Mutating a nanobody against a NirD/YgiW/YdeI family stress tolerance protein

Target, from Pseudomonadota: MKQILAGAALTLIASGAIAAEPAGGFRGPDSLRLVTVAEAGQLGDDTAVKLQGHIVKALGDEKYEFRDETGTITVEIEREKWNGVEATPDTLVEIQGEIDKDWYRSGVEVEVDGVRLVQ

Starting nanobody (VHH): QVQLQESGGGLEQAGDSLRLSCAASGLTGSGGSAGWFRQAPGKEREFVAYIQLALGTAYYTNSVKGRFTISRDNAKNTVYLQMNSLKPEDTAVYYCARSLGVTYTEDEDYYDYWGQGTQVTVSS

Computed backbone of the complex, before any changes:
Amino acid sequence: MKQILAGAALTLIASGAIAAEPAGGFRGPDSLRLVTVAEAGQLGDDTAVKLQGHIVKALGDEKYEFRDETGTITVEIEREKWNGVEATPDTLVEIQGEIDKDWYRSGVEVEVDGVRLVQ
Amino acid sequence: QVQLQESGGGLEQAGDSLRLSCAASGLTGSGGSAGWFRQAPGKEREFVAYIQLALGTAYYTNSVKGRFTISRDNAKNTVYLQMNSLKPEDTAVYYCARSLGVTYTEDEDYYDYWGQGTQVTVSS
Repeated sequence: MKQILAGAALTLIASGAIAAEPAGGFRGPDSLRLVTVAEAGQLGDDTAVKLQGHIVKALGDEKYEFRDETGTITVEIEREKWNGVEATPDTLVEIQGEIDKDWYRSGVEVEVDGVRLVQ
Repeated sequence: QVQLQESGGGLEQAGDSLRLSCAASGLTGSGGSAGWFRQAPGKEREFVAYIQLALGTAYYTNSVKGRFTISRDNAKNTVYLQMNSLKPEDTAVYYCARSLGVTYTEDEDYYDYWGQGTQVTVSS
């Protein structure tokens, strides 16, 4: 066990000069809103989001189809951003990242900064 | 097995109204998006309207803005196109399409399921 405090203590010692910033490095409670796929599809570029759902299909080039009850959206998950998570289409995950809009019509994607299992 | 069935097409006079329906079966839930496309004789199929099914956000091609309205009834798994102030230029086969994705797109390649089409003919 050792636990929660040990991890936090080590981080605090090493990070004495670092301001509290949740982007990418911090993995505790944050202010990010959990949104649906439908809501994510309408958010502006670079908006930080969390989603819960299933990664249901690999599309190539580190892109995947992510699904919840409101539909599907394309997500990009670089190898290291998986954080060691293994997922099947039946695995419920939470992804954290930013909305990525492309001028060329492929629509809205999520650029994922991290994946974790839910439960 | 997913099936989309359009209905409501027919022969109308310019200035009249017509309502198209697209009933879906084999889809679970009412997420994703739907669209209407049309194909006039001798032309490529073109985008008409889009609706995101969960939130109801809709978009239209410029030539139908203010005249056509896309809507949905998620309980009936049905999407509609209300076509007012019809013009002869609206003459086409109208196709409904569904996608599991939520992203707005006019590109027909992003729609997974298609109906067989319903003819709308508008005479002057």

The target site comprises a helix (Val37 to Gln42), two strands joined by a turn (Arg67 to Ile73) and a loop (Ser106 to Val108). The nanobody's CDR1 meets the turn, CDR2 lies against the helix, and CDR3 pairs with one strand and reaches the loop. Numbering is sequential along each chain, not by an antibody scheme.

All structures and binding changes here are computed, not measured. Each mutant is made from and compared with the reference, the best design so far, initially the starting nanobody.

1. The backbone of Gly101 in CDR3 hydrogen-bonds to target Thr72. Should G101L be considered a gain-of-binding mutant? No, it is predicted to lose much of its binding. No reliable bound structure emerges, so the cause is uncertain; leucine may fit poorly beside the target strand.

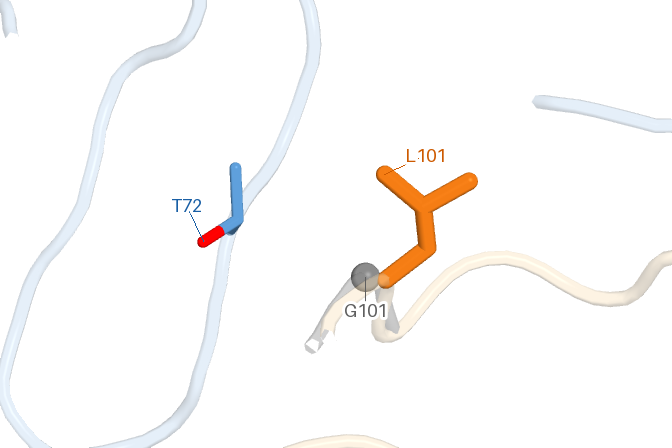
G101L beside target Thr72, with the old side chain gray, the new one orange and target residues blue. Throughout, dashed lines are the polar contacts of just the one model drawn; the text counts only contacts that most of the models share.

2. Nanobody Leu55 rests on target Ala38, Glu39 and Gln42, Leu100 pairs backbones with target Thr72, and Tyr110 grazes target Ser106. Does L55Q/L100P/Y110R retain less affinity than the reference? Yes, far less is predicted, and its placement is uncertain. Proline lacks a backbone NH and could disrupt strand pairing, though its effect is not isolated.

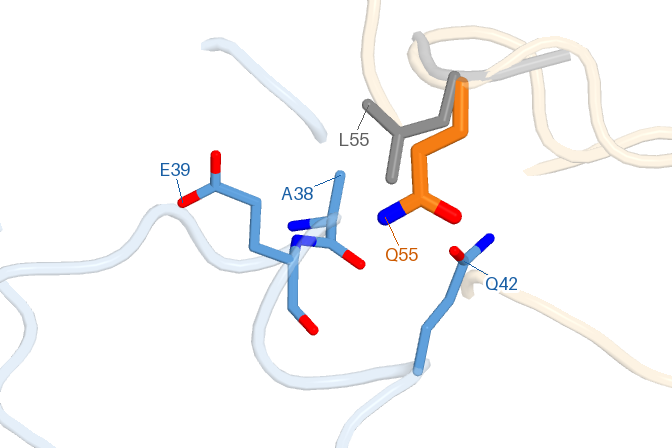
L55Q overlaid on the reference pose, near target Ala38, Glu39 and Gln42.

3. Nanobody Gly32 and Gly101 hydrogen-bond through their backbones to target Thr70 and Thr72, respectively, while Tyr110 brushes the target loop. Would G32K/G101L/Y110D be expected to raise or lower binding? Lower it greatly, most likely. The complex cannot be modelled reliably. G101L is damaging alone and may suffice to explain this.

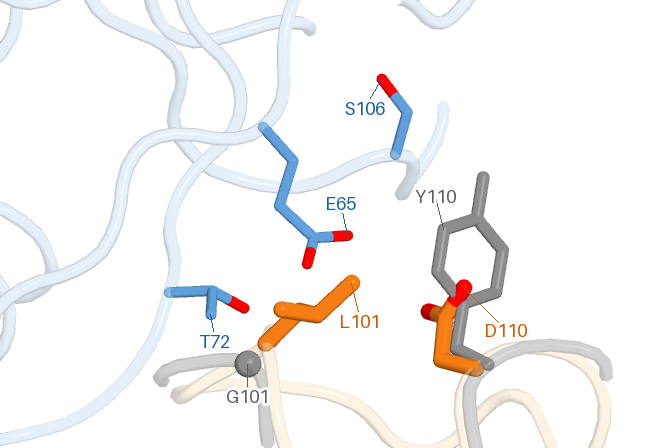
G101L/Y110D overlaid on the reference pose, with target Glu65, Thr72 and Ser106.

4. Nanobody Gly101 and Val102 both hydrogen-bond to target Thr72, and the valine nestles among target Val37, Ala38 and Gly71. Does G101S/V102I bind less well than the reference? Yes, far less well in the prediction, with no dependable structure. Isoleucine's extra carbon may crowd a snug site, but the serine could also be responsible.

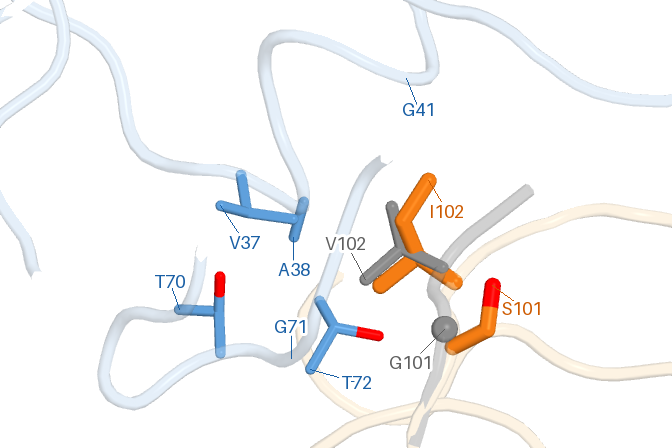
G101S/V102I with target Val37, Ala38, Gly71 and Thr72.

5. In CDR2, Leu55 covers the target helix and Thr57 hydrogen-bonds to its Gln42; in CDR3, Gly101 bonds to target Thr72. Does L55K/T57I/G101R count as a gain in binding? No, a large loss is predicted. The new contacts are unknown, although isoleucine cannot supply threonine's hydroxyl, which may contribute.

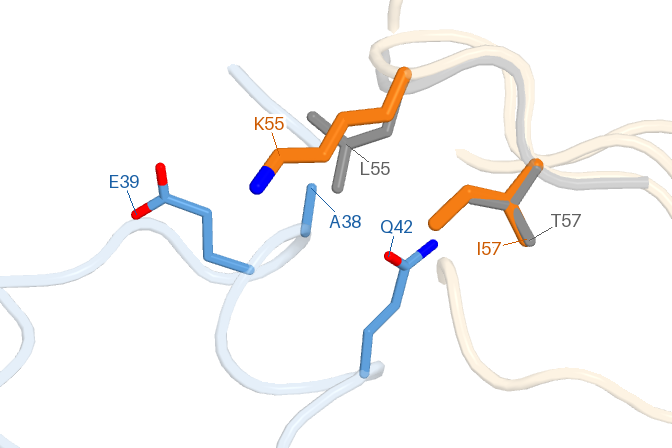
L55K/T57I overlaid on the reference pose, against target Ala38, Glu39 and Gln42.

6. Thr105 in CDR3 has no consistent contact with the target. Does T105Y retain less affinity than the reference? Yes, its computed affinity is much lower. No convincing complex results, and the contacts do not explain the loss.

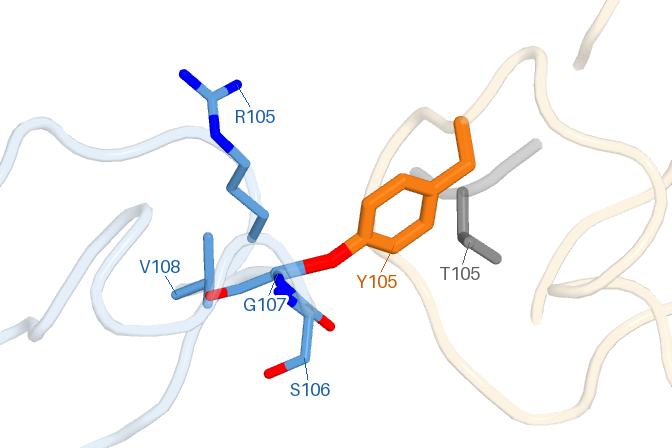
T105Y near target Arg105, Ser106, Gly107 and Val108.

7. Nanobody Gly101 reaches target Thr72 through a backbone hydrogen bond. Would G101D be expected to raise or lower binding? Neither; it likely leaves binding about the same, and the reference stays. Aspartate preserves the bond, so this position does not strictly require glycine.

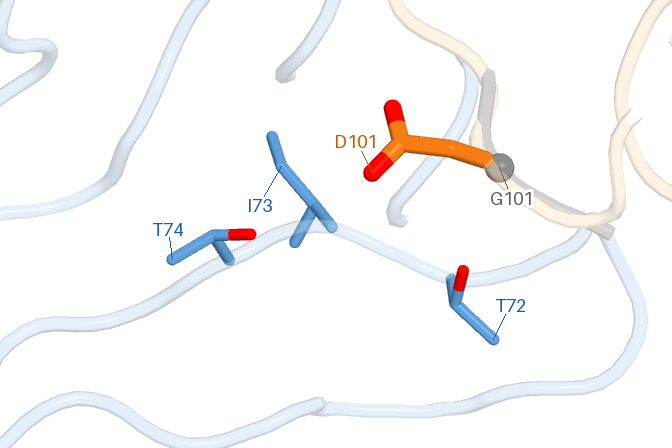
G101D alongside target Thr72, Ile73 and Thr74.

8. Nanobody Gln52 touches target Ala38 and hydrogen-bonds to its backbone, while nanobody Glu106 has no regular partner. Does Q52N/E106D bind less well than the reference? Yes, predicted binding is far weaker, with no trustworthy placement. Both side chains shorten by one carbon, which might alter local packing or loop shape.

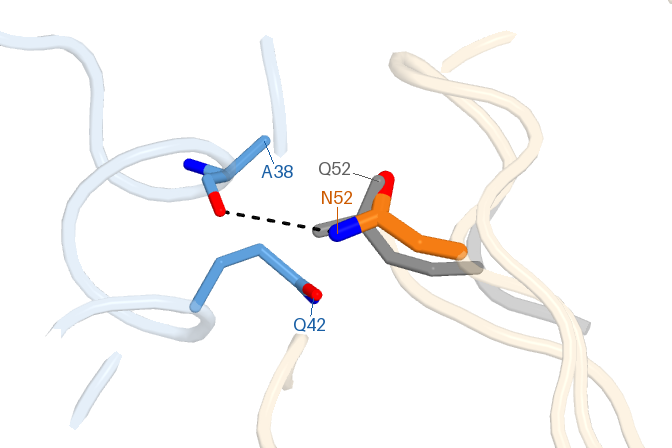
Q52N near target Ala38 and Gln42.

9. Val102 in CDR3 sits against target Val37, Ala38 and Gly71 and pairs with target Thr72. Should V102Y be considered a gain-of-binding mutant? No, modelled binding drops sharply. Its position on the target is unresolved, but a ring is probably too bulky for the space between helix and strand.

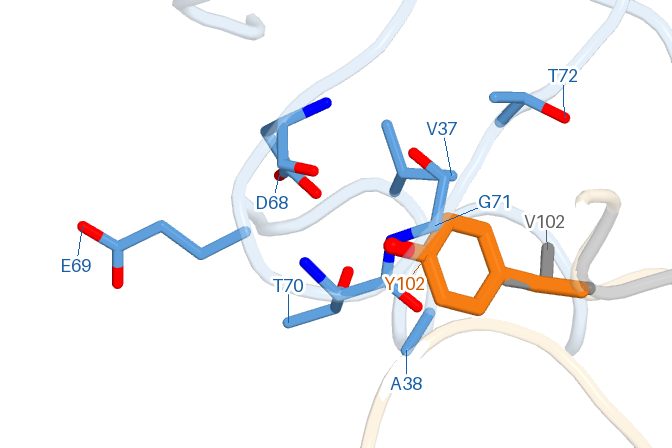
V102Y overlaid on the reference pose, among target Val37, Ala38, Gly71 and Thr72.

10. Nanobody Thr57 bonds to target Gln42, Thr103 lies on target Gly107 and Val108 and bonds to the latter's backbone, and Tyr110 skims target Serorption-free Ser106. Does T57H/T103S/Y110Q keep less affinity than the reference? Yes, much less is expected. No clear binding mode appears; disturbing helix and loop contacts together may be the cause.

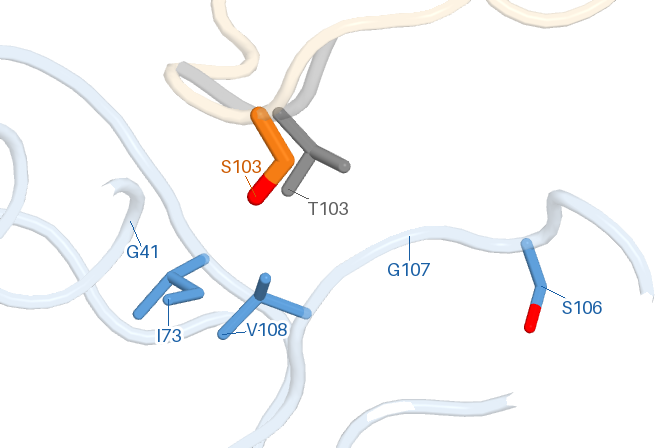
T103S overlaid on the reference pose, by target Ser106, Gly107 and Val108.

11. Gly31 in CDR1 only grazes target Glu69, Thr70 and Gly71. Would G31I be expected to raise or lower binding? Raise it, most likely, and this mutant becomes the reference. Isoleucine settles on target Gly71, probably covering backbone that glycine leaves exposed. The gain comes although nanobody Gln52 loses its hydrogen bond to target Ala38.

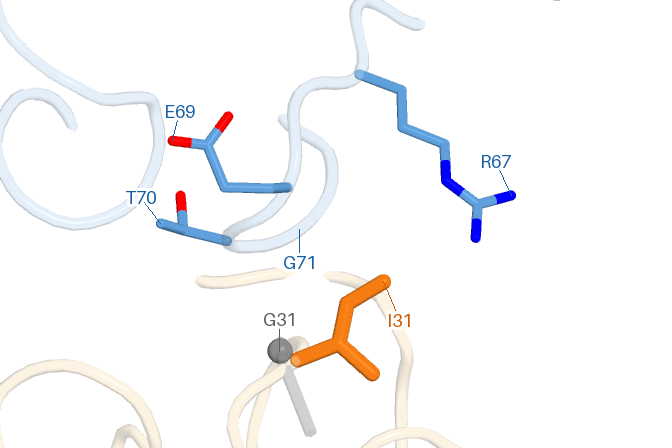
G31I with target Arg67, Glu69, Thr70 and Gly71.

12. Nanobody Leu100 pairs backbones with target Thr72, and Tyr110 lightly touches target Ser106. Does L100V/Y110W bind less well than the reference, which now carries G31I? Yes, by a wide predicted margin. Both contacts persist, but nanobody Gly101 loses its bond to target Thr72. Valine's branching near the backbone may shift the strand, though tryptophan's part is unknown.

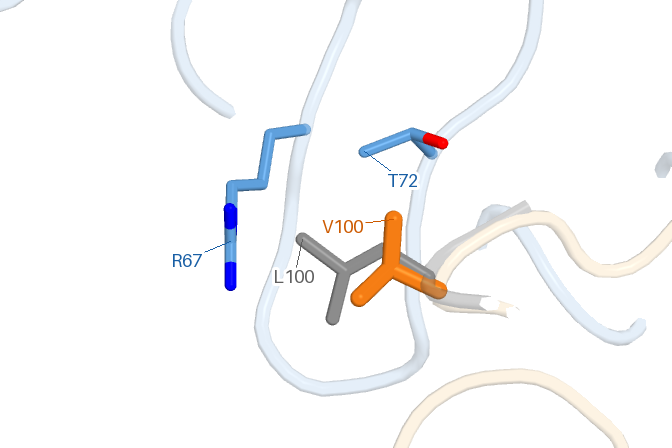
L100V beside target Arg67 and Thr72.

13. In CDR3, Gly101 bonds to target Thr72, Thr105 now brushes target Ser106, and Glu106 makes no lasting contact. Is G101Q/T105P/E106T a gain-of-binding mutant? No, the computed loss is large. Glutamine merely grazes target Thr72, and neither other new residue engages the target. Nanobody Tyr104 gains a hydrogen bond to target Gln42, suggesting a rearranged CDR3 that gives up more than it gains.

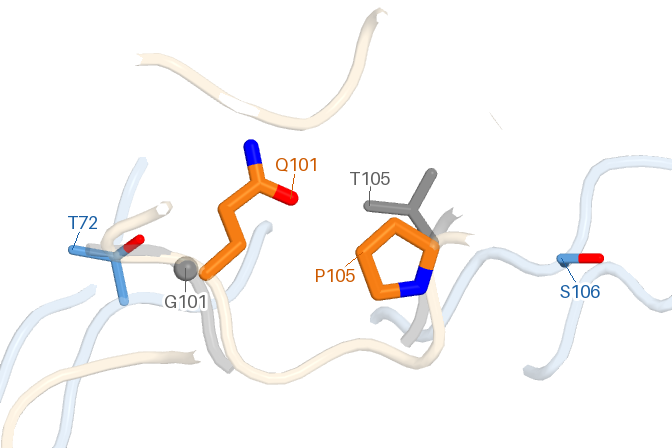
G101Q/T105P with target Thr72 and Ser106.

14. In CDR1, Thr28 has no stable contact, Ser30 skims target Thr70, and Ile31 rests on target Gly71. Does T28P/S30Q/I31F retain less affinity than the reference? No, it is predicted to hold more, and all three mutations carry forward. Glutamine hydrogen-bonds to the backbone of target Glu69, and phenylalanine spreads over target Arg67, Glu69, Thr70 and Gly71. Proline gains no contact, and nanobody Gln52 no longer rests on target Ala38. Broader coverage of the turn plausibly helps, but no single mutation can be credited.

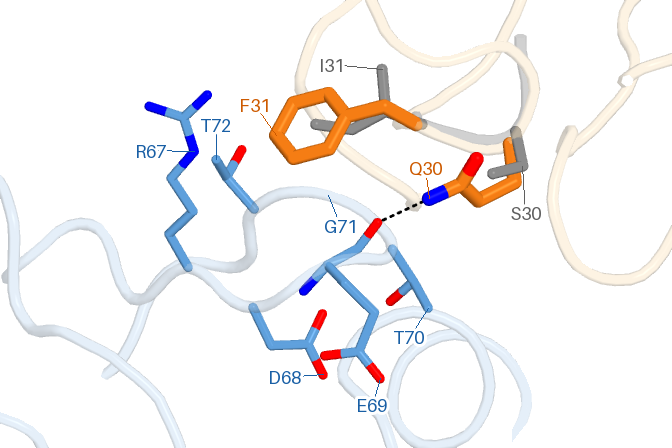
S30Q/I31F against target residues Arg67 to Thr72.

15. Nanobody Gly32 shares a backbone hydrogen bond with target Thr70, and Tyr104 just reaches target Ser106 and Gly107. Would G32R/Y104W be expected to raise or lower binding? Lower it substantially, most likely, leaving no reliable model of the complex. Arginine may crowd the turn, or tryptophan may distort CDR3.

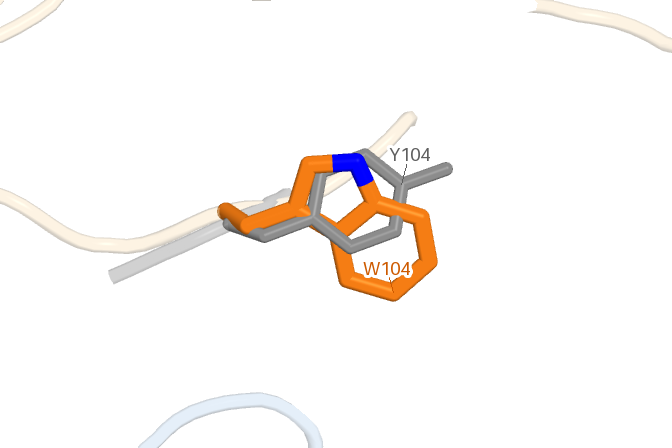
Y104W overlaid on the reference pose, with no target residue close enough to draw.

16. Nanobody Ala34 makes no consistent contact, while Thr103 lies on target Gly107 and Val108, now without its original hydrogen bond. Does A34S/T103N bind less well than the reference? No, it is predicted to bind better and becomes the reference. Asparagine touches target Gly107 and bonds to the backbone of target Val108. Regaining that bond may explain the improvement, though serine, which has no steady target partner, could help indirectly.

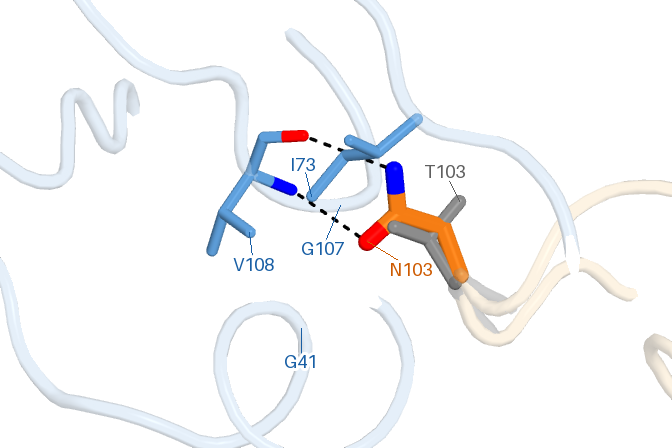
T103N near target Gly107 and Val108, with the earlier nanobody overlaid on the mutant's pose.

The best design carries T28P/S30Q/G31F/A34S/T103N. It has a confidently modelled interface and is predicted to bind far better than the starting nanobody.

Its sequence: QVQLQESGGGLEQAGDSLRLSCAASGLPGQFGSSGWFRQAPGKEREFVAYIQLALGTAYYTNSVKGRFTISRDNAKNTVYLQMNSLKPEDTAVYYCARSLGVNYTEDEDYYDYWGQGTQVTVSS

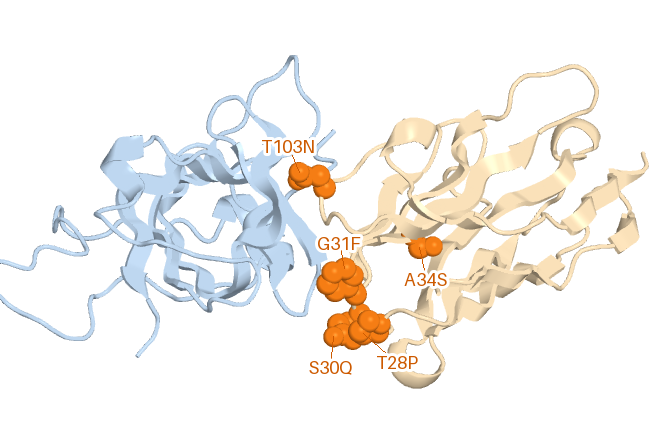
The final complex, target pale blue and nanobody pale orange, with side chains that differ from the start as orange spheres.

What does this target want from a binder? The predictions favor backbone pairing, from nanobody Leu100 and Val102 to target Thr72 and from nanobody Gly32 to target Thr70. At the target helix, they favor keeping the nanobody's compact Val102, hydrophobic Leu55 and hydrogen-bonding Thr57. The target turn suits a large hydrophobic side chain at nanobody position 31, with nanobody Ala54 also touching it. Amide side chains at nanobody positions 30 and 103 suit the exposed backbone of target Glu69 and Val108, although each is tested only alongside other mutations.

On the nanobody, the predictions argue against tyrosine at 102 or 105 and leucine at 101, where glycine or aspartate serves. Replacing Gly32, Leu55, Thr57 or Leu100 also looks risky, on the weaker evidence of combined mutations.